Mutations in an antibody Fv directed at an archaeal S49 family peptidase

The target is an S49 family peptidase from Archaea, possibly a single domain of it: MTPRERELMTGMGNCYASCHEDFEHTVEMVGDARGLSIDQVKSMLEDIRGKYGKDLDYQKLRGRLPKDFPL

The starting Fv, with its heavy chain (HC) and light chain (LC) each numbered sequentially, is: VH: QVQLVQSGAEVKKPGSSVKVSCKASGYTFTDHEIHWVRQAPGQGLEWMGIIFPEDGLAYYNQRFKGRVTITADESTSTAYMELSSLRSEDTAVYYCARHDKEEDYIGYWGQGTLVTVSS VL: DIVMTQTPLSLSVTPGQPASISCRSSQSLLHRNGNTYLHWYLQKPGQSPQLLIYKASNRFSGVPDRFSGSGSGTDFTLKISRVEAEDVGVYYCMQDLRYPWTFGQGTKLEIK

Backbone model:
Amino acid sequence: MTPRERELMTGMGNCYASCHEDFEHTVEMVGDARGLSIDQVKSMLEDIRGKYGKDLDYQKLRGRLPKDFPL
Amino acid sequence: QVQLVQSGAEVKKPGSSVKVSCKASGYTFTDHEIHWVRQAPGQGLEWMGIIFPEDGLAYYNQRFKGRVTITADESTSTAYMELSSLRSEDTAVYYCARHDKEEDYIGYWGQGTLVTVSS
Amino acid sequence: DIVMTQTPLSLSVTPGQPASISCRSSQSLLHRNGNTYLHWYLQKPGQSPQLLIYKASNRFSGVPDRFSGSGSGTDFTLKISRVEAEDVGVYYCMQDLRYPWTFGQGTKLEIK
């Protein structure tokens, strides 16, 4: 993952609890801090999963998130 | 025991900046978030933003957009809030508070830092 | 933003008598996970706020059982069964369901 892609996944892992494990609110909070819309963040997360979904680095970051997040 | 100890009172001129510190102890600093909340004299509480100390990411109330910067230093277990372009309306007591990541509430507050902005 | 409205804004109570403070939110604070993200704080004179009740009805550690919280949806109540001198201060409700997190304007409790 690029540094920016890693930062986005890390942001999801840091925010989900304060967003009460709600995917939409987590995406909104992560995007707001970065000047990104909800749709932009979702699109980037889909792209990251598509590129790196089998990588150990991705699986570690994904493992921090609720299992029911669409990632 | 969990403690949040803030820096001392400050007197500032309009247009300047202030940086308030919040030193955490009694827990693993990166396990919990830090919020910043302010209170103007004789008024209620206003949420300013949150920081996640593990990676230094911060999120802000949009009404402070572009003026507030919240940071953390893991090596000293200290969070910081910097407010720029100060106005007299920014005169307030500034609090840091710990958000319990597992229990999902704010349970511990710093003692507060009075910032006075006057010409 | 979710607006939090408290009533009354001040009250004066004889020691040993009950007190009741209302908080109304501009939208429901019930999350689909079943939790209600409404909290109560007390700010004693000259002190920082301290948590009393979290998630509508749970007493925080060390809070006397004379304090209780109730309500759901948009209407919430903090009750003190027997007011003591140490209970003086300003009571705030607060929501953390939606960014930005917001507080009520406060209710000042005084002893007669």

All structures and binding outcomes described here are computational predictions, and none comes from an experiment.

The first variant combines HC F52Y and HC L57T in CDR-H2. In the starting design, which serves as the current lead, HC Phe52 rests against target Asn14 and Cys15, while HC Leu57 only grazes target Glu7, Gly11, Asn14 and Arg34. The variant is predicted to bind about as well as the lead and is not kept. HC Tyr52 preserves the packing and hydrogen bonds to the backbone of target Asn14, a residue that HC Thr57 also bonds to. These new bonds may only repay the cost of taking polar groups out of water.

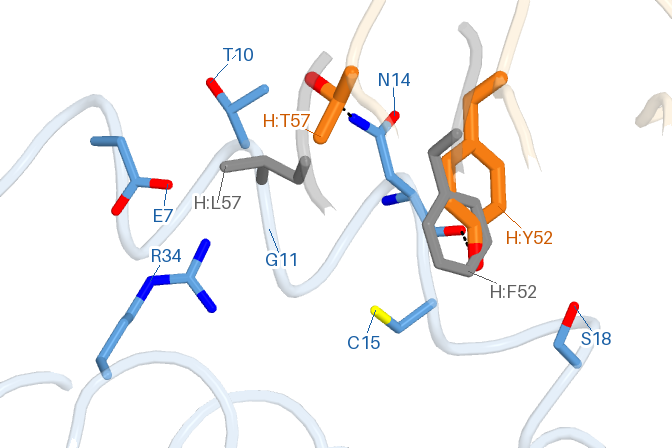
HC F52Y and HC L57T near target Glu7, Asn14, Cys15 and Arg34, with old side chains in gray, new ones in orange and target residues in blue. The close-ups each come from a single predicted structure, whose polar contacts are dashed; only those that persist from model to model count as bonds in the text.

HC F52H replaces the same ring, together with L97T in CDR-L3, where LC Leu97 lightly touches target His20 and His25. Predicted binding is essentially unchanged, and the lead stands. HC His52 bonds to the backbone of target Asn14 but leaves Cys15, and LC Thr97 makes a backbone hydrogen bond to target His25. Losses elsewhere may offset these gains: HC Glu33 and His99 release target Ser18, and LC Arg98 loses its bond to target His25.

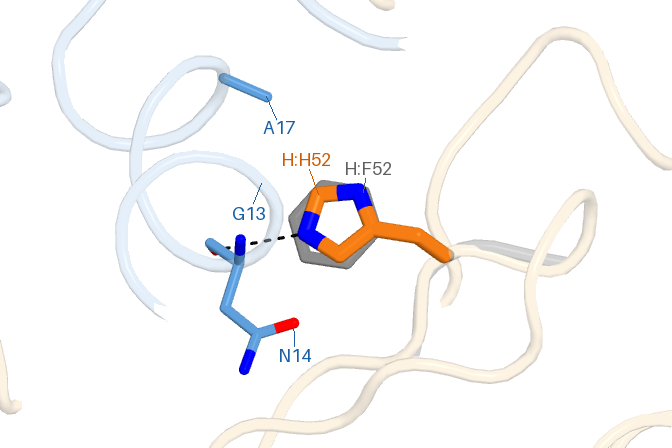
HC F52H near target Gly13, Asn14 and Ala17, with the old binder laid onto the new pose.

In CDR-H3, HC K101R alters a lysine that lies against target Ala17. The variant is predicted to bind no better or worse and is set aside. Arginine makes the same contact, suggesting that either long, positive side chain serves.

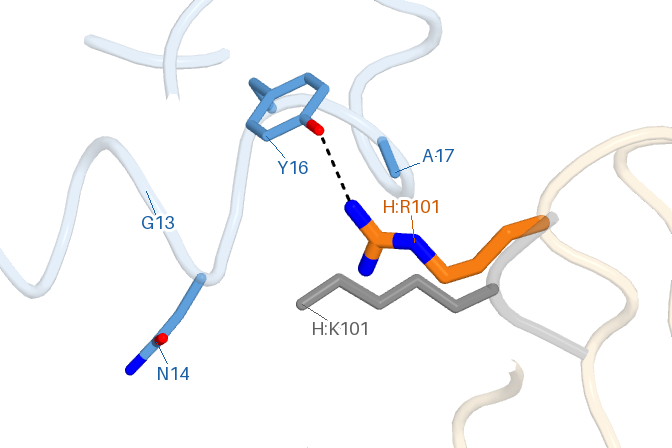
HC K101R beside target Gly13, Asn14, Tyr16 and Ala17.

HC E54D shortens a CDR-H2 glutamate in marginal contact with target Asn14 and Arg64. Predicted binding stays level, so glutamate remains. The aspartate brushes only target Asn14, and probably little is at stake in such light contacts.

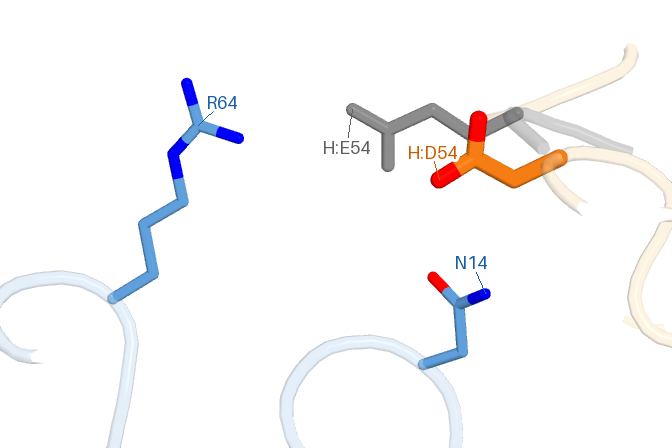
HC E54D with target Asn14 and Arg64.

At the neighboring position, HC D55P removes an aspartate that hydrogen bonds to target Asn14. This variant is predicted to bind much like the current lead and is not adopted. Its placement on the target is uncertain, so contacts cannot explain the result.

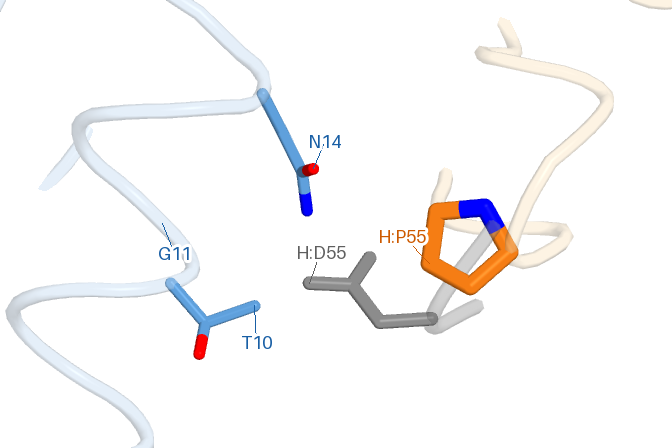
HC D55P near target Thr10, Gly11 and Asn14.

LC Y37T and LC W101T exchange two aromatic residues for threonine. LC Tyr37 in CDR-L1 packs against target His20, and LC Trp101 in CDR-L3 just reaches target Ser18. The pair is predicted to bind worse and is dropped. No reliable pose emerges. Threonine may be too small to fill the space of these rings, although the two effects cannot be separated.

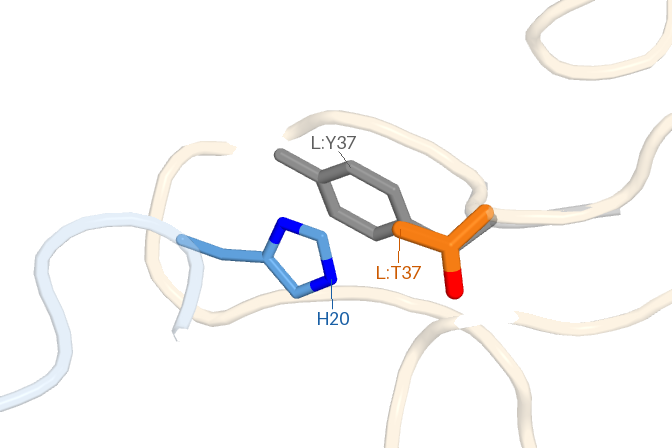
LC Y37T and target His20, with the variant laid onto the earlier design's pose.

The next variant pairs HC L57V with LC W101Y. The leucine skims target Glu7, Gly11, Asn14 and Arg34, and the tryptophan skims target Ser18. Predicted binding is worse, and neither mutation is retained. The pose is again uncertain. Both variants lacking LC Trp101 fare worse, hinting that its large ring supports the binding site, but each carries a second mutation.

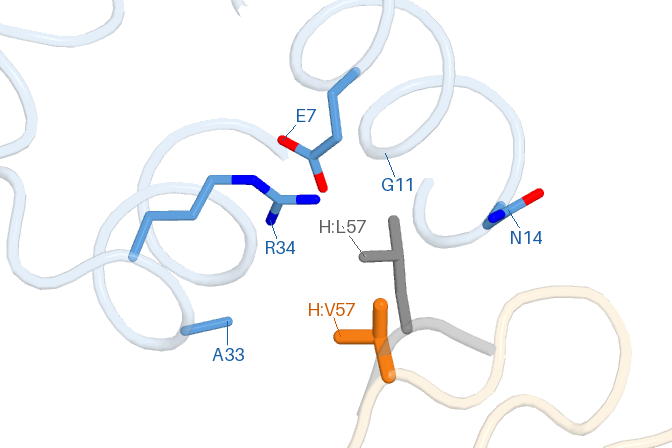
HC L57V among target Glu7, Gly11, Asn14, Ala33 and Arg34.

LC Y99F takes the hydroxyl off a CDR-L3 tyrosine that sits against target Met29. The change makes no appreciable difference to predicted binding, and tyrosine stays. Phenylalanine meets the methionine in the same way, so the ring appears sufficient in this design.

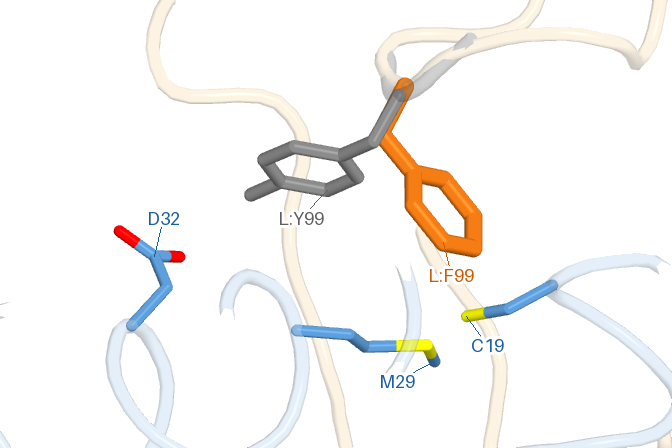
LC Y99F near target Cys19, Met29 and Asp32.

HC A58M enlarges a CDR-H2 alanine that has only a glancing contact with target Ala33. The variant is predicted to bind on a par with the current lead and is not carried forward. Without a dependable pose, the methionine's role is unclear.

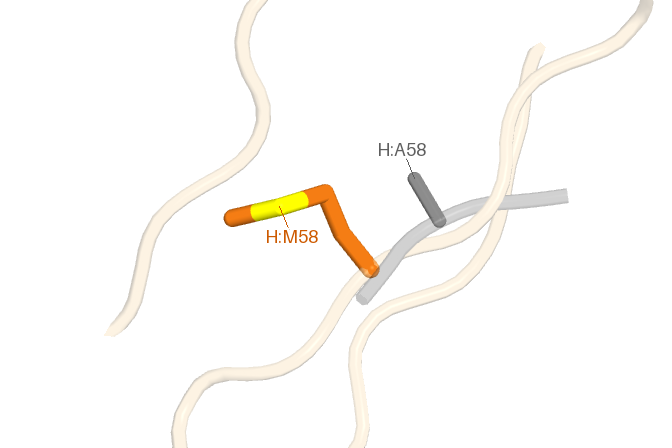
HC A58M, with no target residue close enough to be drawn.

HC H99R changes a CDR-H3 histidine that packs against target Ser18. This variant is predicted to bind better and becomes the current lead. The arginine only grazes target Ala17 and Ser18. HC Leu57 gains packing against target Glu7, while HC Glu33 loses its bond to target Ser18 and HC Lys101 leaves target Ala17. These contacts do not readily explain the improvement.

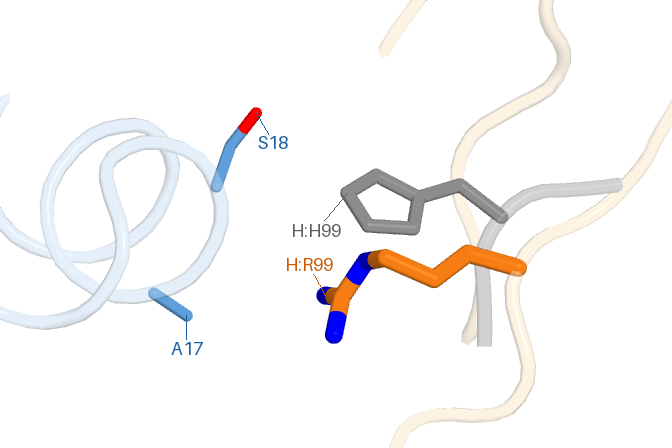
HC H99R beside target Ala17 and Ser18.

On this background, HC D55N is combined with LC L97N. HC Asp55 now lies against target Thr10 as well as bonding to Asn14, and LC Leu97 still brushes target His20 and His25. Predicted binding is better, and both mutations join the lead. Each asparagine keeps its predecessor's contacts. Elsewhere, HC Glu33 regains its bond to target Ser18, HC Tyr59 bonds to target Asn14, and HC Arg99 settles against target Ala17. A small adjustment of the loops may be responsible, but neither mutation can be credited alone.

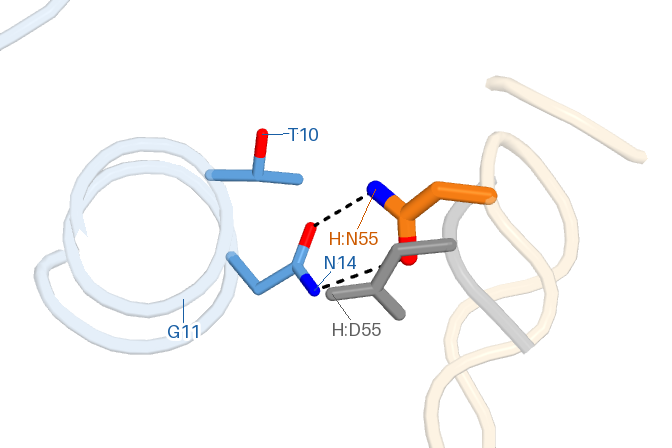
HC D55N near target Thr10, Gly11 and Asn14.

LC P100L replaces a CDR-L3 proline that has no persistent contact with the target. The resulting Fv is predicted to bind better and takes over as the current lead. Leucine makes no steady contact either, yet HC Tyr59 now packs against target Asn14, and the framework residue HC Gln62 and LC His31 bond to the backbones of target Asp32 and Cys19, respectively. HC Glu33, Phe52 and Arg99 give up their respective contacts with target Ser18, Cys15 and Ala17. The benefit is presumably indirect, perhaps because removing proline's backbone constraint lets the Fv seat differently.

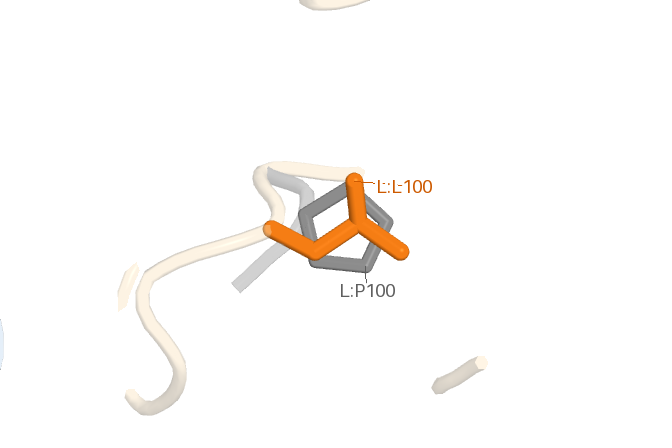
LC P100L, with no target residue near enough to be shown.

HC I50L and HC N55P are introduced together in CDR-H2. HC Ile50 lightly touches target Ser18 and Met29, while HC Asn55 rests on target Thr10 and bonds to Asn14. The variant is predicted to bind worse, leaving the lead unchanged. HC Leu50 grazes only target Met29, and HC Pro55 barely reaches target Glu7 and Asn14. Also lost are a salt bridge from HC Glu54 to target Arg64, the packing of HC Leu57 on target Glu7 and the bond from HC Tyr59 to target Asn14, although HC Glu33 and Phe52 gain contacts. Proline cannot donate a hydrogen bond and may distort the loop. It was tolerated in the starting design, however, so the cost may depend on the background or come from I50L.

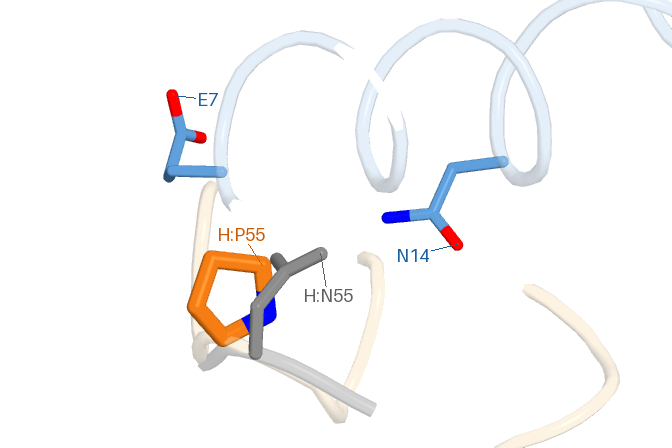
HC N55P near target Glu7 and Asn14, with the old binder laid onto the new pose.

LC D96N and LC Y99R both fall in CDR-L3. LC Asp96 makes a backbone hydrogen bond to target His20, and LC Tyr99 now covers target Met29 and Asp32 and hydrogen bonds to the latter. Predicted binding is far worse, and the pair is discarded. LC Asn96 keeps the backbone bond, and LC Arg99 lies along target Glu28, Met29 and Asp32, forming a salt bridge with Asp32. LC His31 loses its bond to target Cys19, and LC Arg32 its packing against target Asp22. The salt bridge may be a poor substitute for the ring, though D96N could contribute.

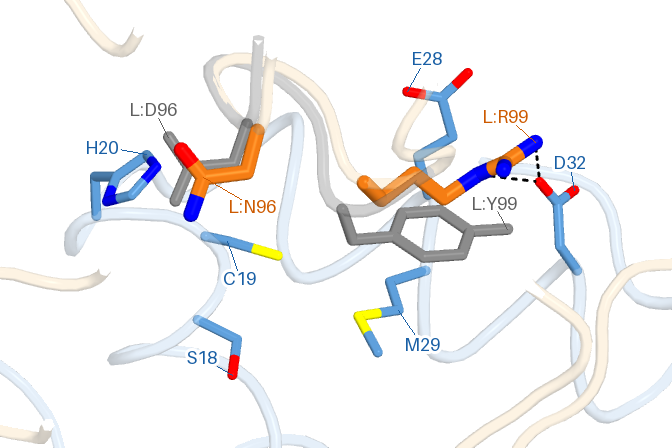
LC Y99R and LC D96N near target His20, Glu28, Met29 and Asp32.

LC Y99L, made alone, puts an aliphatic side chain in place of the tyrosine over target Met29 and Asp32. It is predicted to bind far worse than the current lead and is not kept. Leucine retains the Met29 contact but loses Asp32, while HC Tyr59 stops packing against target Asn14 and HC Gln62 loses its bond to target Asp32. Since phenylalanine was tolerated earlier, the site seems to need a broad, flat ring beyond simple hydrophobicity.

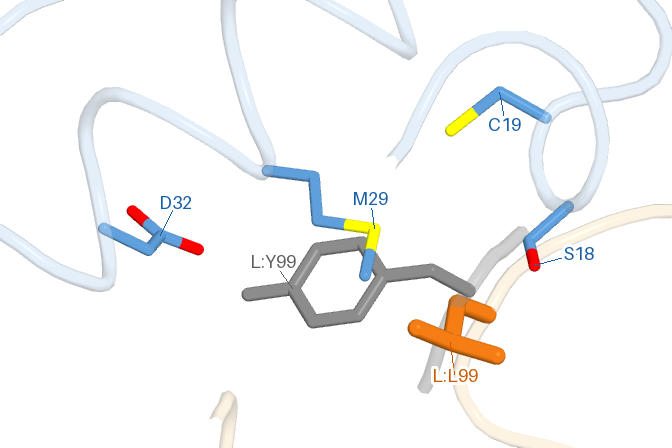
LC Y99L near target Ser18, Cys19, Met29 and Asp32.

LC Y99K substitutes a flexible, positive side chain for the same tyrosine at target Met29 and Asp32. Again the prediction is for much worse binding, and tyrosine is retained. Lysine touches both residues and forms salt bridges with target Glu28 and Asp32. HC Glu33, Phe52 and Arg99 recover earlier contacts, but HC Leu57 leaves target Glu7 and HC Tyr59 loses its hold on target Asn14. Charge pairing apparently cannot replace the aromatic ring, which may also help position the heavy chain on the target.

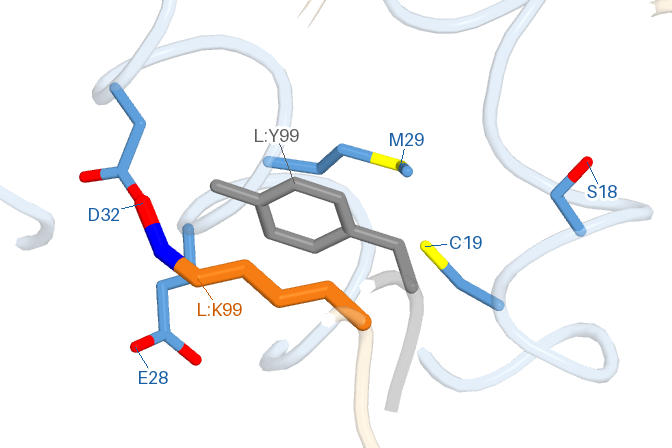
LC Y99K near target Glu28, Met29 and Asp32.

The best design overall carries HC D55N, HC H99R, LC L97N and LC P100L. It is predicted to bind far better than the starting Fv, with a confidently modelled interface, and its sequence is: VH: QVQLVQSGAEVKKPGSSVKVSCKASGYTFTDHEIHWVRQAPGQGLEWMGIIFPENGLAYYNQRFKGRVTITADESTSTAYMELSSLRSEDTAVYYCARRDKEEDYIGYWGQGTLVTVSS VL: DIVMTQTPLSLSVTPGQPASISCRSSQSLLHRNGNTYLHWYLQKPGQSPQLLIYKASNRFSGVPDRFSGSGSGTDFTLKISRVEAEDVGVYYCMQDNRYLWTFGQGTKLEIK

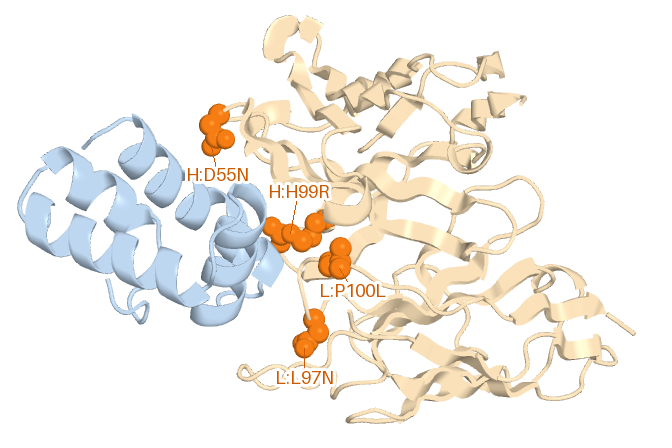
The whole final complex, with the target in pale blue, the binder in pale orange and side chains that differ from the start as orange spheres.

The predictions favor a heavy chain that surrounds target Asn14 with aromatic packing and hydrogen bonds from HC Phe52, Asn55 and Tyr59. HC Tyr59 also covers target Cys15, Met29 and Ala33, while HC Leu57 packs against target Glu7 and Thr10, acidic HC Glu54 pairs with target Arg64, and HC Gln62 bonds to the backbone of target Asp32. Target His20 is held by the rings of LC His31 and Tyr37 and by hydrogen bonds from HC Asp104 and LC Asp96. Positive LC Arg32 and Arg98 meet target Asp22 and Glu28, respectively.

The clearest predicted preference is for an aromatic ring at LC 99, against target Met29. Arginine at HC 99, leucine at LC 100 and the asparagine pair at HC 55 and LC 97 are also favored, apparently for indirect reasons. The predictions argue against leucine or a positive residue at LC 99 and, less certainly because the mutations came in pairs, against shrinking LC Tyr37, LC Trp101 or HC Leu57 to the residues tried in the poorer variants, or combining HC I50L with N55P. An added hydrogen bond or salt bridge does not by itself signal better predicted binding.